# Substitutions in a minibinder against GrpE

The starting design was a 64-residue helical minibinder directed at bacterial GrpE, the nucleotide exchange factor of the chaperone DnaK.

Target sequence: MPKNMPDNENETKASPEKPTELLEHPSYEELLQKLDEAEQKANQYWERILRMQAENDNILRRAERDVANAHKYALEKFVTELLPIVDSLELCVTSVAPELQSASASVIEGVNLTLKMFYTAMDKFGIKQVNPVSEPFDPEHQQAISMQYDPSVSAGTVLSVLQKGYTLNNRLLRPALVIVSKAEK

Starting binder: SGFTARDLLDILRMYRALRIIGKHGVELDREEVINIYKRMFPGRSEAESRRNADEALRRYRASQ

Predicted complex (target, then binder):
Amino acid sequence: MPKNMPDNENETKASPEKPTELLEHPSYEELLQKLDEAEQKANQYWERILRMQAENDNILRRAERDVANAHKYALEKFVTELLPIVDSLELCVTSVAPELQSASASVIEGVNLTLKMFYTAMDKFGIKQVNPVSEPFDPEHQQAISMQYDPSVSAGTVLSVLQKGYTLNNRLLRPALVIVSKAEK
Amino acid sequence: SGFTARDLLDILRMYRALRIIGKHGVELDREEVINIYKRMFPGRSEAESRRNADEALRRYRASQ
């Protein structure tokens, strides 16, 4: 820049002193590179923190969902143990000999009312009975014990229920055990 | 006898199941009865299931 080199200090001061003292080029350039590297690392760590936060949020939401599901099905084992009690009460009222039915009428009525209360309580907690008499066989909720020829119904119709099934919030606790019609002897 | 109260209730429930099956004209041999018993009452030992199924079958045959 020849036009504005009038500065006398440039000739004297721009000589070896300035380049030697101020132009530690490897040192200054090296510091700039280290600063850039540090900034790049800080950006990488920040992006890593954001990813870790997103992963943590996903884990927390999944854990919250898992806890909610655990509460929804917490009674599964307990209810499964109660089902034989219900079966036995039902047996009691259906097994009274005809000659004893009149003498036992109030006991039978009491047990039937108790069963109705039990069914209402089970329904309140999302427990549904599977008792598919005369309905099409449904292998998702039923298990066929025997297949029998019955020309009075379509093949694949539930003829009898040997043991009622139950679900808890649409999850199968136990299948109904049924006898199913077949097309031929 | 040597049957618990739970065993006796299970035997009576199996007996009723055999009566329902019999109304359809089905004759079951002993091993078929044992297999049905195990499906109705899971979690019992093999020996317990055979003993109780045998008693239910005995009662059913006696009632015929």

All structures and binding outcomes here were computed, and none was tested by experiment.

The binder's first helix lay across a GrpE helix and the neighbouring strands. Its Arg13 formed a salt bridge with target Asp87 and, with Arg16, leaned on target Leu91. Further along, Ile20, Ile21 and His24 covered a hydrophobic patch formed by GrpE's Leu159, Leu162 and Ile179. From the second helix, Ile36 and Arg39 met target Ile145, while Met40 rested on target Leu177.

Each mutant was built on the baseline, the best design up to that point, and compared with it.

## 1. Arg6Glu

After Arg6Glu, the binder was predicted to bind much as before. Arg6, early in the first helix, had only grazed target Glu81, and glutamate found no lasting partner. Charge seemed to matter little at this edge, and the baseline stood.

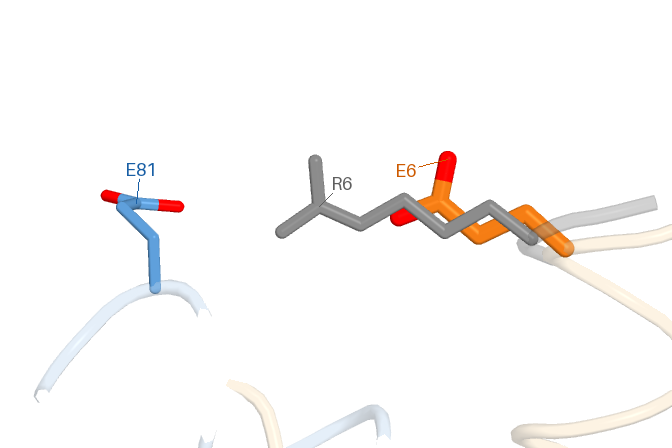
Arg6Glu beside target Glu81, with the old side chain in gray, the new one in orange and the target's residues in blue. These views use one predicted model apiece and draw its polar contacts as dashes; the description keeps to bonds found in a majority of the models.

## 2. Arg39Ser

With Arg39Ser, the complex was expected to form about as readily. Arginine had lain against target Gln143 and Ile145, whereas serine just brushed GrpE's Gln143 and Leu177. The lost packing was apparently worth little, but serine offered no gain and was not kept.

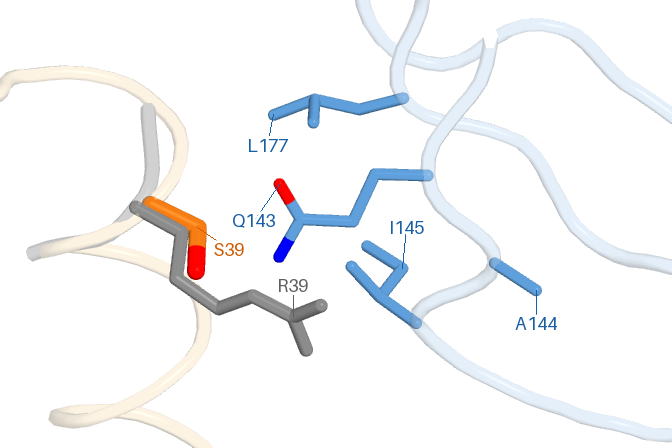
Arg39Ser with target Gln143, Ala144, Ile145 and Leu177.

## 3. Leu9Thr

The Leu9Thr mutant was modelled as binding about as well as the baseline. Leucine had skimmed target Ser88 and Leu91 from the first helix, and the smaller threonine reached only Ser88. There was probably little burial to lose. Leucine stayed.

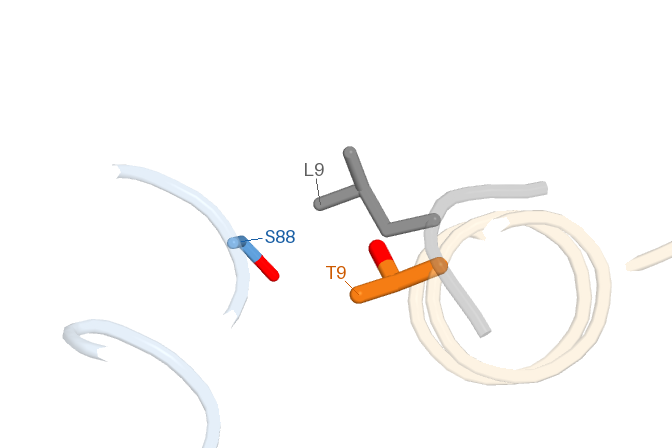
Leu9Thr near target Ser88.

## 4. Arg16Met + Arg39Ala

Arg16Met + Arg39Ala had no clear effect on predicted binding. Methionine preserved the packing against target Leu91 but gave up a hydrogen bond to target Thr94, and alanine made only glancing contacts around target Ile145. Neither positive charge appeared essential, and the baseline was unchanged.

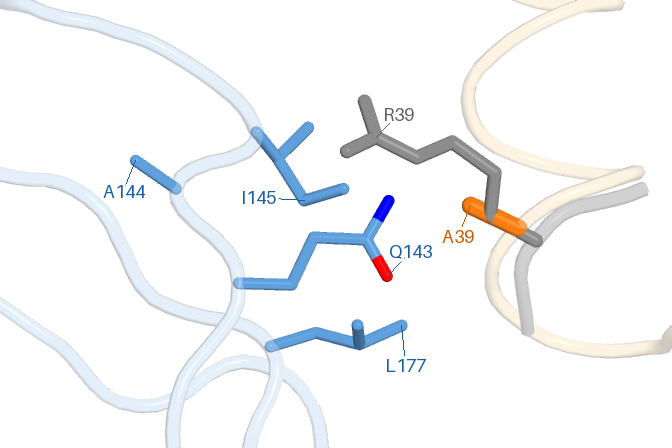
Arg39Ala with target Gln143, Ala144, Ile145 and Leu177.

## 5. Ile21Leu

Against the baseline, Ile21Leu was predicted to make a better binder. Both isomers sat against target Leu162 and Ile179, so the partners alone did not explain the gain. Leucine branches further from the backbone and favors helices, so it may have fitted the patch more comfortably or steadied the first helix. This mutant became the baseline.

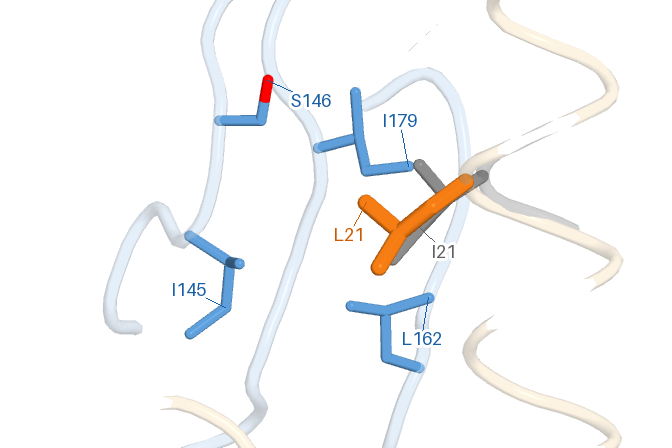
Ile21Leu among target Ile145, Ser146, Leu162 and Ile179.

## 6. Arg16Lys

After Arg16Lys, computed binding stayed about the same. Lysine lay against target Leu91 as arginine had, although binder Arg13 lost its own contact there. Together with the methionine result, this suggested that a long aliphatic stem was enough at position 16. Arginine was retained.

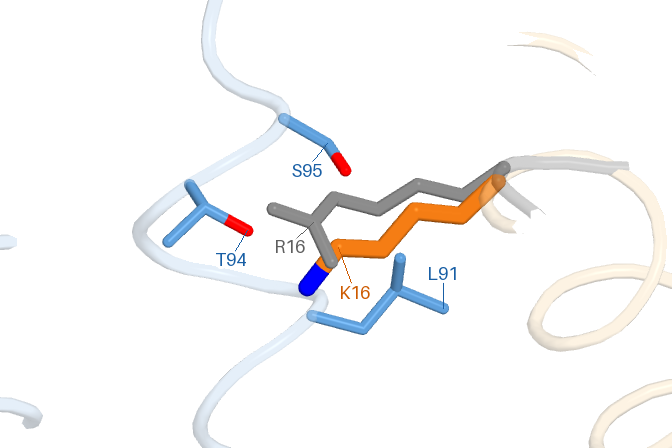
Arg16Lys with target Leu91, Thr94 and Ser95.

## 7. Arg13Trp

With Arg13Trp, the complex was predicted to form less readily. Tryptophan still covered target Asp87 and Leu91, but lost the salt bridge to Asp87 and a hydrogen bond to target Gln163. Elsewhere, binder Arg16 and Arg39 gained hydrogen bonds to the GrpE backbone, and Arg39 lost its bond to target Gln143. A bulky ring probably suited this partly polar site poorly, and the substitution was dropped.

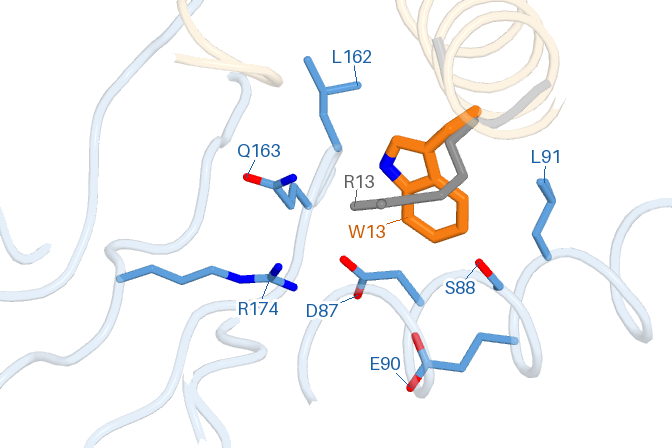
Arg13Trp amid target residues including Asp87, Leu91, Gln163 and Arg174.

## 8. Ala17Val + Glu48Arg

The Ala17Val + Glu48Arg mutant was expected to bind less tightly than the baseline. Valine pressed on target Leu162, which alanine had scarcely reached, while position 48, in the third helix, had no persistent contact before or after. Valine may have crowded the interface, or the charge reversal may have unsettled the binder's fold. The two could not be separated, and neither was kept.

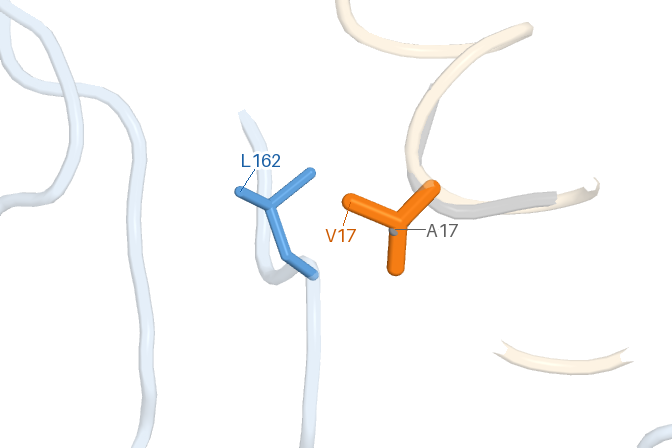
Ala17Val beside target Leu162.

## 9. Ile20Gln

Ile20Gln left predicted binding essentially unchanged. Glutamine maintained the contact with target Leu162 and added hydrogen bonds to GrpE's Ser160 and Val161 backbone, but binder His24 lost its bond to Ser160. That loss, and the cost of stripping water from an amide, may have cancelled any benefit. Isoleucine stayed.

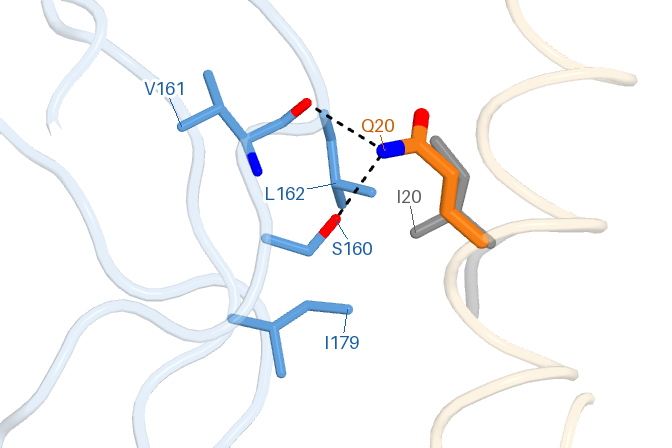
Ile20Gln with target Ser160, Val161, Leu162 and Ile179.

## 10. Arg13Lys + Val26Ala + Met40His

Against the baseline, Arg13Lys + Val26Ala + Met40His was predicted to leave a poorer binder. Lysine kept the salt bridge to target Asp87, but neither arginine's packing nor its bond to target Gln163. In the binder's loop, alanine nearly lost touch with target Gln148, while histidine still met target Leu177.

Binder Leu21 and His24 also slipped off target Leu162 and Ile179, respectively, although Ala17 and His24 found other packing. No single substitution could be blamed, but the salt bridge evidently did not suffice. All were discarded.

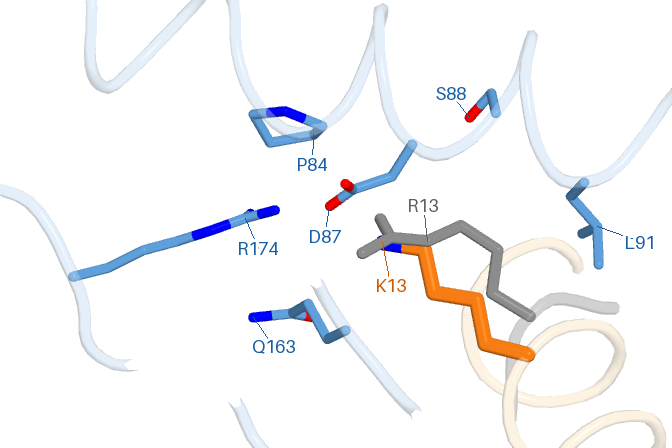
Arg13Lys with target residues including Asp87, Leu91, Gln163 and Arg174.

## 11. Leu12Ala + Arg39Lys

After Leu12Ala + Arg39Lys, the binder was predicted to bind far more tightly. Position 12, in the first helix, only brushed target Leu91 with either side chain. Lys39 stayed on target Ile145 without arginine's hydrogen bond to target Gln143.

These contacts did not account for so large a gain. The earlier tolerance at position 39 hinted that trimming Leu12 mattered, but neither substitution was tested alone. Both entered the baseline.

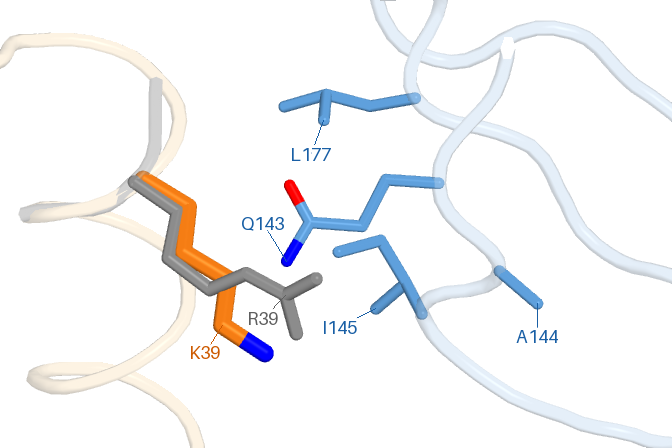
Arg39Lys with target Gln143, Ala144, Ile145 and Leu177.

## 12. Ala12Phe + Val26Asn + Met40Tyr

With Ala12Phe + Val26Asn + Met40Tyr, the complex was expected to form far less readily. The replaced residues had faced GrpE's Leu91, Gln148 and Leu177, respectively, but the mutant could not be placed reliably on the target, so its contacts were unknown. The aromatic rings may have been too large, or asparagine may have altered the loop. The baseline stood.

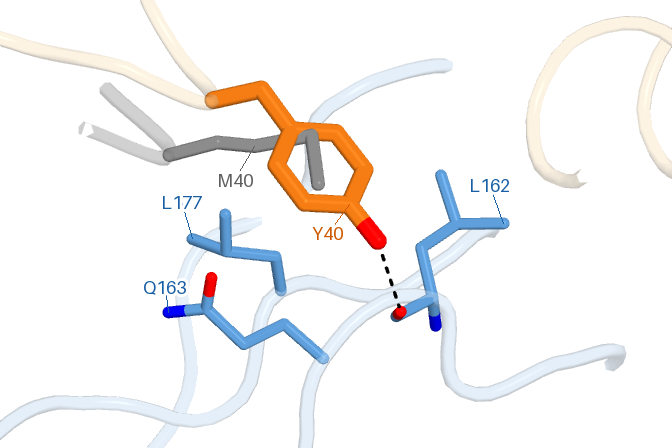
Met40Tyr with target Leu162, Gln163 and Leu177.

## 13. Tyr15Val

The Tyr15Val mutant was modelled as binding more tightly than the baseline. Neither residue at this first-helix position engaged GrpE consistently. However, target Gln163 exchanged its hydrogen bond with binder Arg13 for one with the backbone of binder Met40. The effect was presumably indirect, perhaps a small change in how the helices settled. Val15 was carried forward.

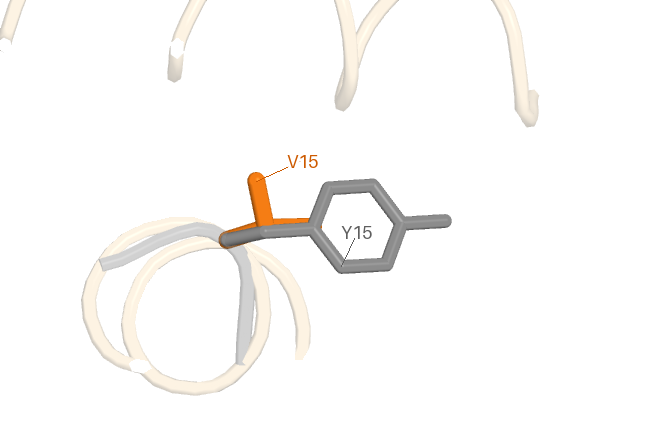
Tyr15Val, with no target residue near enough to be drawn.

## 14. Ser49Ile

Ser49Ile made no appreciable difference to computed binding. Neither side chain at this third-helix position held on to GrpE. Target Gln163 switched back from the binder's Met40 backbone to Arg13, suggesting that this exchange alone had not caused the previous gain. Serine was retained.

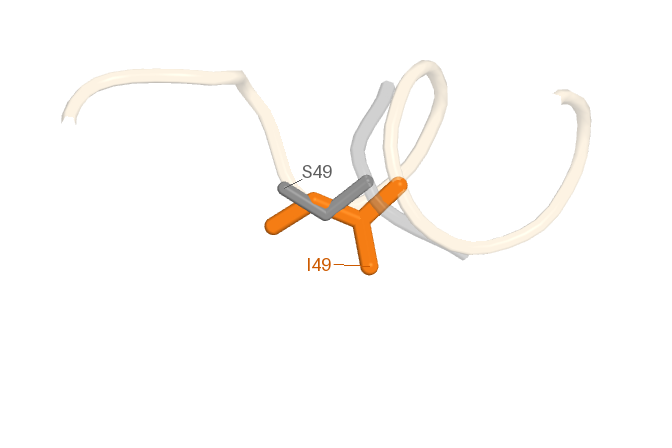
Ser49Ile, with no target residue within drawing range.

## 15. Arg6Gln

Against the baseline, Arg6Gln was predicted to leave binding about unchanged. Arg6 by then rested on target Pro84, and glutamine let that contact go. As with glutamate, the position seemed to contribute little, and the substitution was not adopted.

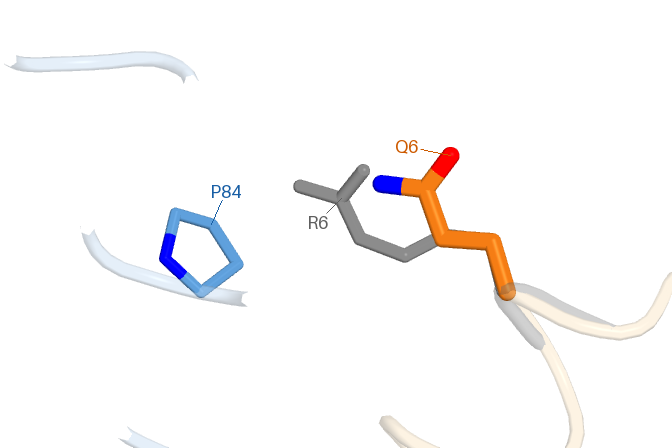
Arg6Gln near target Pro84.

## 16. Arg13Gln + Glu32Phe + Ile36Leu

After Arg13Gln + Glu32Phe + Ile36Leu, the binder was predicted to bind more tightly. Glutamine kept the packing against target Asp87 and Leu91 and replaced the salt bridge with a hydrogen bond to the Asp87 backbone. It also removed a positive charge from beside target Arg174.

On the second helix, Phe32 reached target Ile145, where glutamate had made no stable contact, and Leu36 stayed against that same residue. Binder His24 lost some packing against target Ser160. Reduced repulsion and added hydrophobic cover were both plausible causes, though neither was isolated. All three substitutions were kept.

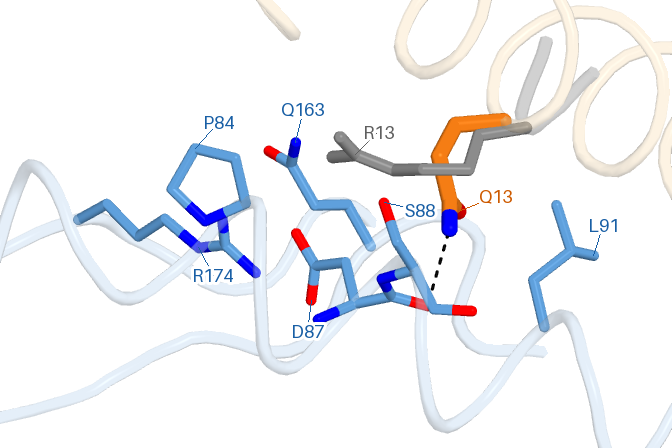
Arg13Gln with target residues including Asp87, Leu91, Gln163 and Arg174.

## The final design and what GrpE asked of it

The last mutant was the best overall, with a confidently modelled interface and far better predicted binding than the start. It carried Leu12Ala + Arg13Gln + Tyr15Val + Ile21Leu + Glu32Phe + Ile36Leu + Arg39Lys.

Final binder: SGFTARDLLDIAQMVRALRILGKHGVELDREFVINLYKKMFPGRSEAESRRNADEALRRYRASQ

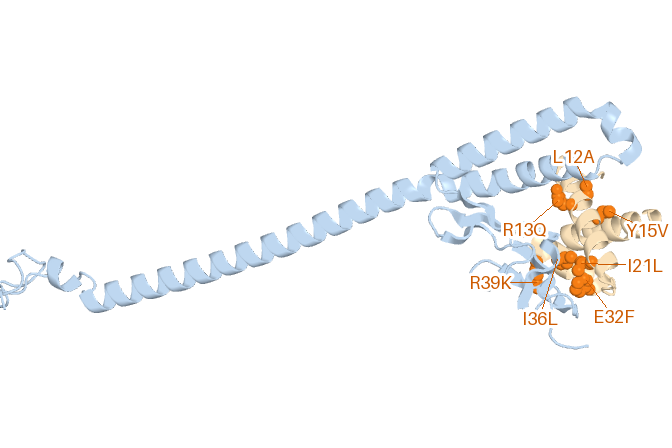
The final complex, with GrpE in pale blue, the binder in pale orange and side chains that differ from the start as orange spheres.

The predictions favored a largely hydrophobic grip on GrpE's strands. Binder Ala17, Ile20 and Leu21 gathered around target Leu162, with leucine preferred to isoleucine at 21 and glutamine tolerated at 20. His24 covered target Leu159 and Ile179 while bonding to Ser160, and Val26 met target Gln148. The second helix supplied nonpolar side chains: Phe32 and Leu36 for target Ile145, and Met40 for target Leu177.

Against GrpE's helix, the models favored a polar residue at binder position 13 that could both pack and hydrogen bond, with no charge required, and accepted several long side chains at 16. Positions 6, 9 and 39 were permissive, and the better designs had smaller residues at 12 and 15. The predictions argued against tryptophan at 13 and, less certainly because they came in combinations, against lysine at 13, valine at 17, arginine at 48, rings at 12 or 40, and alanine or asparagine at 26.